User: A glutamate lies on a strand of bacterial N-formylglutamate amidohydrolase, in a site it shares with leucines, valines and arginines. How does this nanobody meet that surface?

The target, possibly a single domain of the enzyme: MTTFLFSCEHATCAVPEAHRELFRGAEDEVASTAGWEPGSLNLAQAFSMKFRTPLVHGDVTRLLIDLEQDGDARWSRFSLKLPEATRAKLIERHERPFRTQLAQRIGGDLQRHAAVLHVMIHTSAEIDGRVLLETPPQAPLAESIAAAWRGLLHSAEVDVLHVRGVEPAAAPAHLVREFPAAQYAQLRLTAAQSFFLEGRPWRWETLKKVLLDSLARAVAETDALSAPESPSTAPG

The starting nanobody: QLQLVESGGGLVQAGGSMRLSCAASGSISGYVMGWHRQAPGKQRELVAAILRGATRYDDSVKGRFTISRDNTKNTVYLQMNSLKVEDTAVYYCARGDGFDEEPDYWGQGTQVTVSS

Here is the predicted structure of the unmutated complex.
Amino acid sequence: MTTFLFSCEHATCAVPEAHRELFRGAEDEVASTAGWEPGSLNLAQAFSMKFRTPLVHGDVTRLLIDLEQDGDARWSRFSLKLPEATRAKLIERHERPFRTQLAQRIGGDLQRHAAVLHVMIHTSAEIDGRVLLETPPQAPLAESIAAAWRGLLHSAEVDVLHVRGVEPAAAPAHLVREFPAAQYAQLRLTAAQSFFLEGRPWRWETLKKVLLDSLARAVAETDALSAPESPSTAPG
Amino acid sequence: QLQLVESGGGLVQAGGSMRLSCAASGSISGYVMGWHRQAPGKQRELVAAILRGATRYDDSVKGRFTISRDNTKNTVYLQMNSLKVEDTAVYYCARGDGFDEEPDYWGQGTQVTVSS
Repeated sequence: MTTFLFSCEHATCAVPEAHRELFRGAEDEVASTAGWEPGSLNLAQAFSMKFRTPLVHGDVTRLLIDLEQDGDARWSRFSLKLPEATRAKLIERHERPFRTQLAQRIGGDLQRHAAVLHVMIHTSAEIDGRVLLETPPQAPLAESIAAAWRGLLHSAEVDVLHVRGVEPAAAPAHLVREFPAAQYAQLRLTAAQSFFLEGRPWRWETLKKVLLDSLARAVAETDALSAPESPSTAPG
Repeated sequence: QLQLVESGGGLVQAGGSMRLSCAASGSISGYVMGWHRQAPGKQRELVAAILRGATRYDDSVKGRFTISRDNTKNTVYLQMNSLKVEDTAVYYCARGDGFDEEPDYWGQGTQVTVSS
């Protein structure tokens, strides 16, 4: 059976007190979609509550440290200015705990479950009225779940696109390399911010309900297809 | 009907760089935008595609070409570095609903010629 894990990398635009001066004069930019993904934490919390699993989420603006990235790509034009020792502390305080918690939860869940579905929860201003489901290359379990989820979302009249073969960003890529694709299904969900930003708030609440209900059904359908078969009928 | 207009093509020496632009007459937000190319006597092939920040590249151009977009200008770009004679083709901008689906809209194309 497949269990759930949810994460929300760009959950907040929070700036720790120690780094407020770094963003002086740029507070509007930090609060904007440059600094975080509005609505993503609200959505991720709904998934966490529905499926009764803890949520792993970011705690600072991506303009301080981008939890999806590695190397110099972690740093915005603001945080790149920080001394190397300060940036090393940001990695230790924000990046390492985030990555460690995800890897430990996956490893622990695989002791009790055949597979883990990890849904990374995002929103974007760069898509309009659409939901994206992105799956990595060579990930048949993730592709099967995303295809089933897309089908249910389409039947519920959600404009949805399943994009296959998407190379993950650096942080999620570590997990794809660490765990076998048959046991760890990674899926990036992006909901358009237009669902809540255009004066029709029922669209967001309806979308959340449809996303939650359809995911539960998609995983149940995919697990039923993976149920043990008679040895005489199972191809290799 | 959406119109896609490519620009920025021309003649360049091998090893050089060039930037193509694709101006759209309507919104490209929420759609897969892509560049395809057709060399003489060859089939049109995908070069690069982008949706939001997710990208796909043909193996022959990875590390040399970069696709990007500016939704406020309804414009898609292709930055081409380290150009090779083999990159000579007509380059087409396209819009579609998925990376694995045929695009719905095509531009007229812009010629890129890489000389040795």

Advisor: Every structure and outcome here reflects how a prediction sees the interface, and none is a laboratory measurement. Numbering runs sequentially along each chain, without an antibody scheme.

That glutamate is target Glu134. It forms a salt bridge with binder Arg52 in CDR2, which also rests on target Leu132, near the like-charged Arg188. In the binder's CDR1, Ser29 and Gly30 hydrogen-bond to the backbone of target Glu126, and Gly30 also to target Arg130. In CDR3, Phe99 lies against target Val163 and Asp100 pairs with target Arg164.

User: What comes of the binder replacements Y31L/L51Y/E101I?

Advisor: The trial ranks better and becomes the incumbent. Binder Leu51 only grazes the target, whereas Tyr51 covers target Leu132, Glu134, Val163 and Val166 and hydrogen-bonds to Glu134. A ring tipped with a hydroxyl plausibly suits a greasy patch containing a carboxylate.

Binder Leu31 trades the old tyrosine's faint touch on target Arg130 for packing against Leu161. Binder Ile101 leans on target Arg164, where the glutamate had no lasting partner. Elsewhere, the backbones of binder Ser29 and Asp97 gain bonds to target Arg130 and Arg164 respectively, while Ser29 releases Glu126 and Phe99 leaves Val163. No single replacement can take the credit.

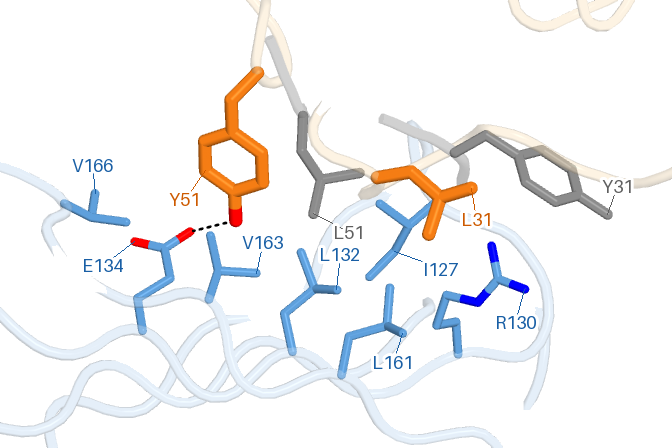
L51Y and Y31L near target Leu132, Glu134, Leu161 and Val163, with old side chains gray, new ones orange and target residues blue. The close-ups each come from a single predicted structure, whose polar contacts are dashed; the discussion ignores those that don't recur across predictions.

User: How does V32Y/R52S fare?

Advisor: It ranks far worse, so the incumbent stays. The variant has no reliable placement on the target. In the incumbent, binder Val32 merely brushes target Val163, while Arg52 bridges to target Glu134. A short, neutral serine could not keep that bridge, a possible cause that this trial does not isolate.

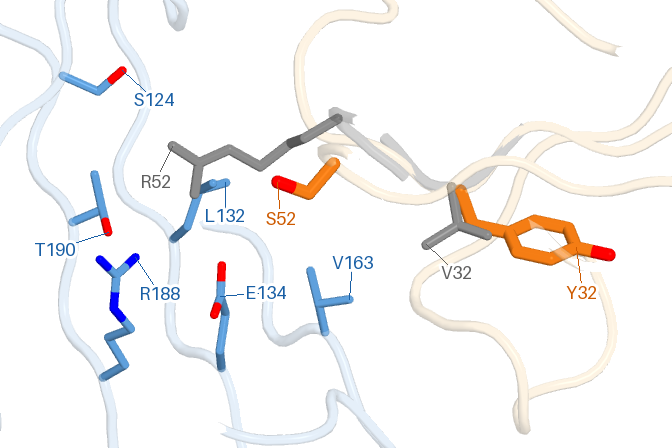
R52S and V32Y, laid onto the earlier design's pose, beside target Leu132, Glu134, Val163 and Arg188.

User: And G53R/G96S?

Advisor: This pair is predicted to stabilize the complex, and both replacements carry forward. Neither binder glycine has a consistent target contact. Arg53 now reaches from CDR2 to form a salt bridge with target Glu126, on an acidic loop, while Ser96 in CDR3 remains unengaged. The new charge pair is the likelier explanation, though the serine could influence loop shape.

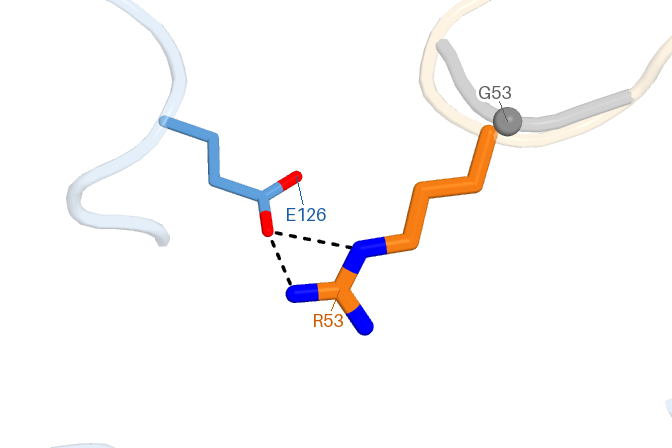
G53R beside target Glu126.

User: What about Y51F/R52L?

Advisor: It underperforms heavily in silico and is dropped. No dependable pose emerges, so only the old contacts offer clues. Phenylalanine lacks the hydroxyl that binder Tyr51 offers target Glu134, and leucine lacks the charge of Arg52. That carboxylate would presumably be left facing nonpolar groups.

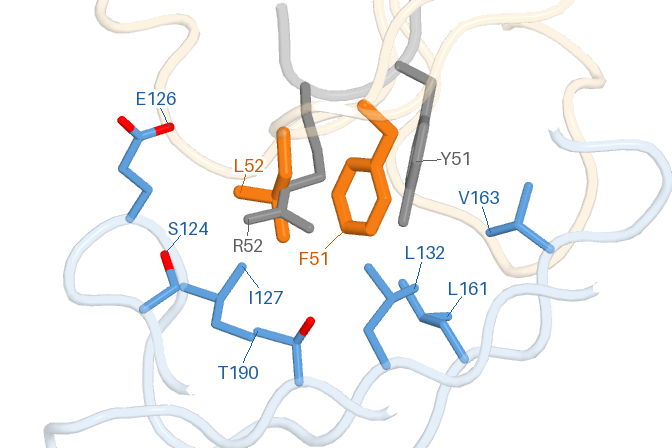
Y51F and R52L with target Leu132, Leu161 and Val163 among the residues drawn.

User: What does R53T/D97E/I101M do?

Advisor: It is predicted to weaken binding greatly, leaving the incumbent in place. Binder Thr53 gives up the salt bridge to target Glu126. In CDR3, Glu97 keeps the backbone bond to target Arg164, and Met101 lies against that arginine as isoleucine does. Further away, binder Ser27 loses its hydrogen bond to target Arg130, Ser29 loses its bond to the backbone of target Asp128, and Tyr51 leaves target Leu132. The missing bridge may loosen its surroundings, but the CDR3 changes could contribute too.

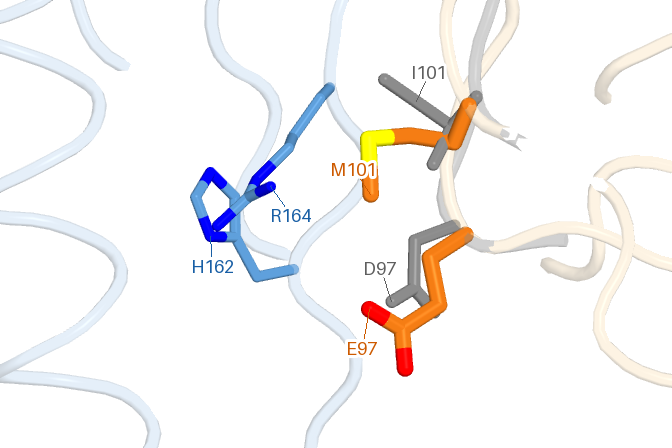
D97E and I101M beside target His162 and Arg164.

User: How does G98Q compare?

Advisor: It ranks far worse and is not kept. Binder Gly98 in CDR3 hardly reaches target Arg164. Glutamine settles against that arginine, but binder Ile101 loses its own hold there, and Tyr51 comes off target Leu132. The loop may need glycine's small size or flexibility, so a new contact is not necessarily a net gain.

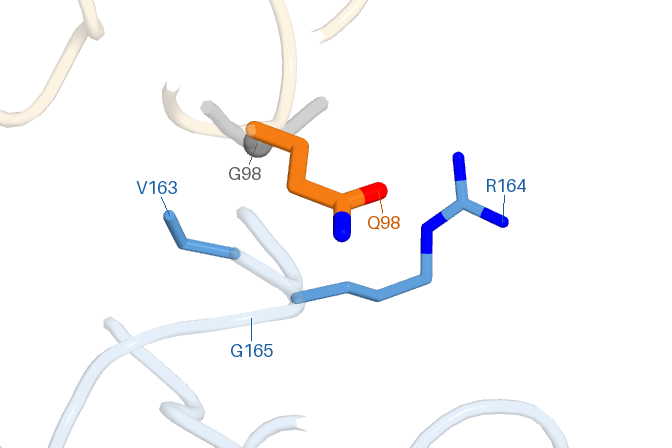
G98Q next to target Val163, Arg164 and Gly165.

User: And Y51K?

Advisor: This is predicted to destabilize the complex severely, and Tyr51 stays. The nanobody can no longer be placed with confidence. Lysine could in principle pair with target Glu134, but a thin, charged chain is probably a poor substitute for a ring over target Leu132, Val163 and Val166. Here the loss belongs to binder position 51 alone.

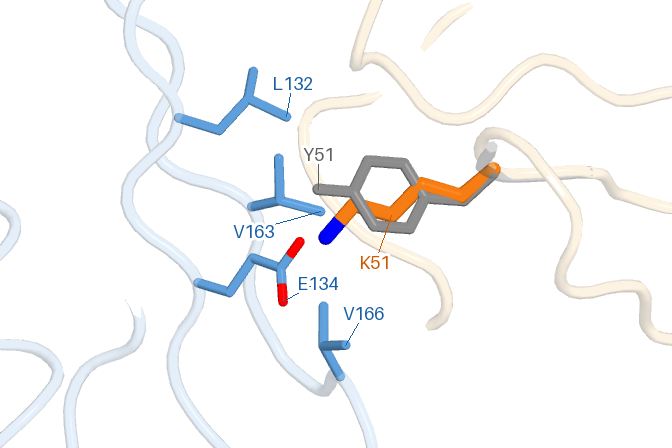
Y51K, laid onto the earlier design's pose, among target Leu132, Glu134, Val163 and Val166.

User: What happens with Y51F/R53K/I101E?

Advisor: The variant underperforms the incumbent by a wide margin in silico and is set aside. Its pose is uncertain. Chemically, binder Phe51 cannot make the tyrosine's bond to target Glu134, Lys53 offers target Glu126 the same charge with less reach, and Glu101 replaces a hydrophobic partner of target Arg164. Any of these could matter.

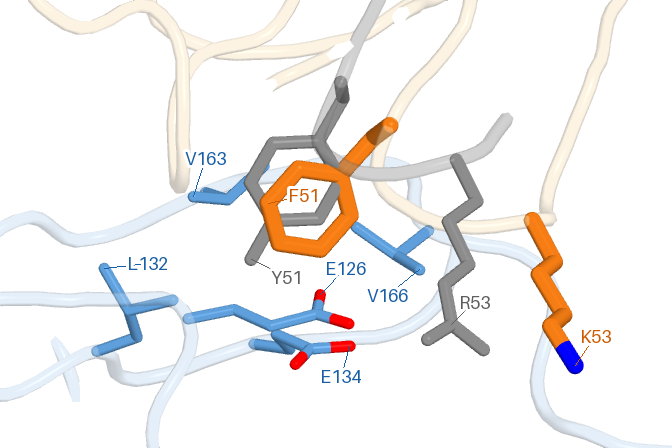
Y51F and R53K near target Glu126, Leu132, Glu134 and Val163.

User: What about just Y51F/I101E?

Advisor: It too ranks far worse and is discarded. There is again no trustworthy pose, so keeping binder Arg53 does not rescue the other changes. A glutamate near target Arg164 sounds attractive, but Glu101 finds no steady partner in the starting design either. Its effect cannot be separated from that of the missing hydroxyl.

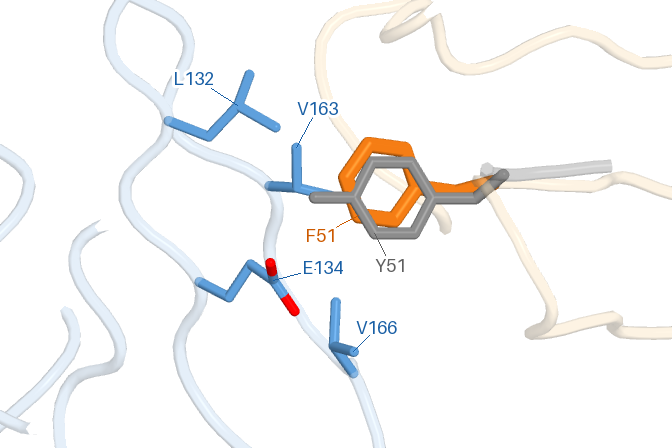
Y51F with target Leu132, Glu134, Val163 and Val166.

User: How does S27W/I28E/S29D do in CDR1?

Advisor: It is predicted to weaken binding, so the incumbent holds. Binder Trp27 loses the backbone bond to target Arg130, and Glu28 loses isoleucine's light touch there. Binder Asp29 keeps its backbone bond to Arg130, but not serine's packing on target Ile127 or its bond to the Asp128 backbone. Added negative charge may sit poorly beside this acidic loop. Binder Phe99 gains a backbone bond to target Arg164, while Tyr51 parts from Leu132.

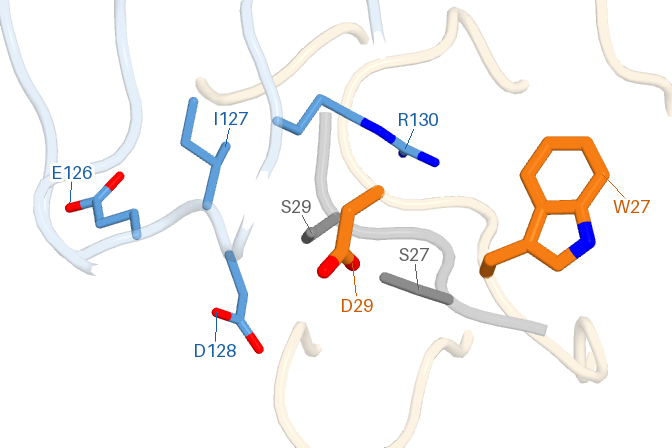
S29D and S27W beside target Glu126, Ile127, Asp128 and Arg130.

User: And V32Y by itself?

Advisor: It outperforms the incumbent in silico and takes its place. Its own contacts do not explain why, since binder Tyr32 makes no steady contact, losing even valine's brush with target Val163. The effect may be indirect, through the shape of CDR3: binder Phe99 gains a backbone bond to target Arg164 and nestles against Gly165 and Val166, although Tyr51 leaves target Leu132. This also points toward R52S as the trouble in V32Y/R52S, though the backgrounds differ.

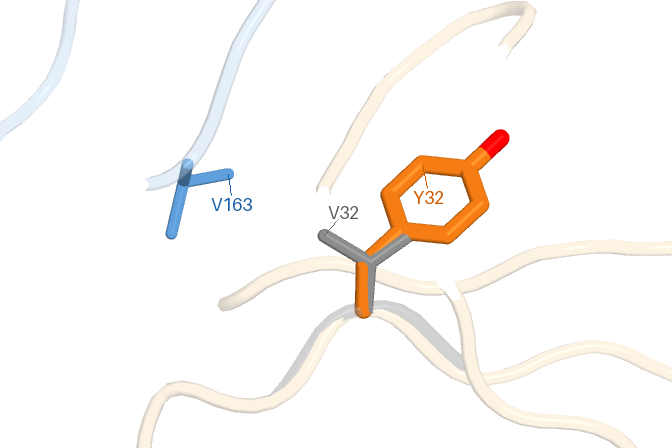
V32Y near target Val163.

User: What is the outcome of Y51L/R52S/R53K?

Advisor: A large destabilization of the complex is predicted, and none of it carries forward. No convincing pose is found. Binder Leu51 and Ser52 remove the hydroxyl and the charge that engage target Glu134, while Lys53 alters the partner of target Glu126. The starting design docks with Leu51, so that leucine alone probably does not account for the lost pose.

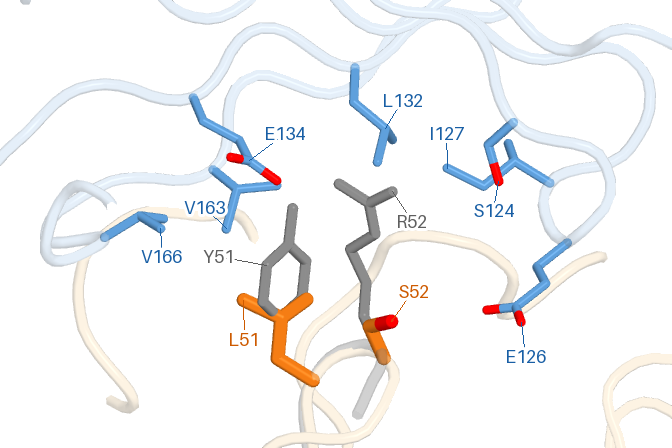
R52S and Y51L, laid onto the earlier design's pose, near target Leu132, Glu134, Val163 and Val166.

User: How about S27P/I28L/R53S?

Advisor: It ranks worse, and the incumbent is unchanged. Binder Pro27 retains the backbone bond to target Arg130 but lacks serine's side-chain bond to it, and Leu28 stays as peripheral as isoleucine. Binder Ser53 loses the bridge to target Glu126, and framework Asn71 loses its bond to that residue's backbone. Weaker polar anchoring is a reasonable inference.

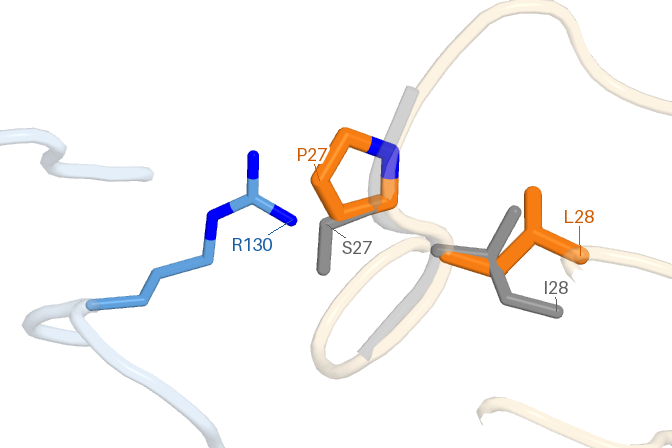
S27P and I28L beside target Arg130.

User: What does S29L do?

Advisor: Binding is predicted to weaken sharply, so serine stays. Binder Leu29 presses against target Glu126 and Ile127 and keeps the backbone bond to Arg130, but has no hydroxyl for the Asp128 backbone. Binder Ser27 also loses its backbone bond to target Arg130, and Asn71 its bond to target Glu126. The bulkier side chain seems to disturb a close-fitting polar network.

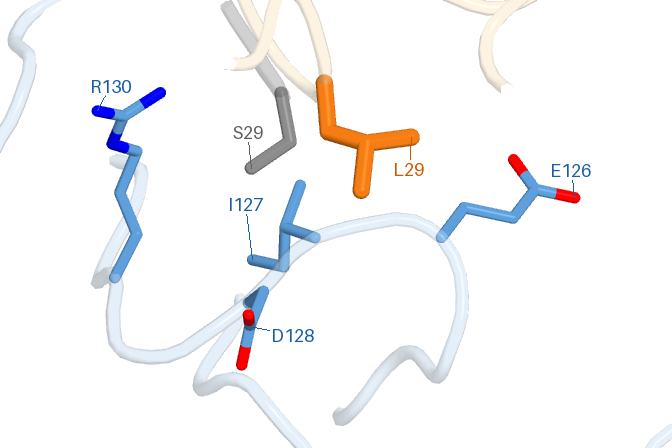
S29L among target Glu126, Ile127, Asp128 and Arg130.

User: Which design is best overall?

Advisor: The incumbent carrying Y31L/V32Y/L51Y/G53R/G96S/E101I, which ranks far better than the start and has a confidently predicted interface.

Its sequence: QLQLVESGGGLVQAGGSMRLSCAASGSISGLYMGWHRQAPGKQRELVAAIYRRATRYDDSVKGRFTISRDNTKNTVYLQMNSLKVEDTAVYYCARSDGFDIEPDYWGQGTQVTVSS

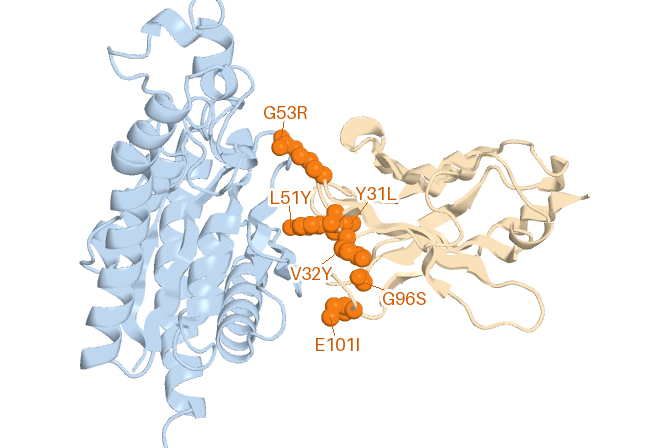
The final complex, with the target pale blue, the binder pale orange and side chains that differ from the start as orange spheres.

User: What does this target want from a binder?

Advisor: The predictions favor a CDR2 that answers the target's acids: Tyr51 lying on target Val163 and bonding to Glu134, Arg52 bridging to that same glutamate, and Arg53 pairing with target Glu126. In the binder's CDR1, they favor small hydroxyl side chains at 27 and 29 for target Arg130 and Asp128, a leucine at 31 against target Leu161, and Tyr32, apparently as indirect support. In CDR3, the backbones of Asp97 and Phe99 bond to target Arg164, with glycine between them and hydrophobic Ile101 alongside. Several of these preferences rest only on combined replacements.

The predictions disfavor lysine at binder position 51, leucine at 29 and glutamine at 98, as well as combinations that make CDR1 acidic or strip away the partners of target Glu134 and Glu126.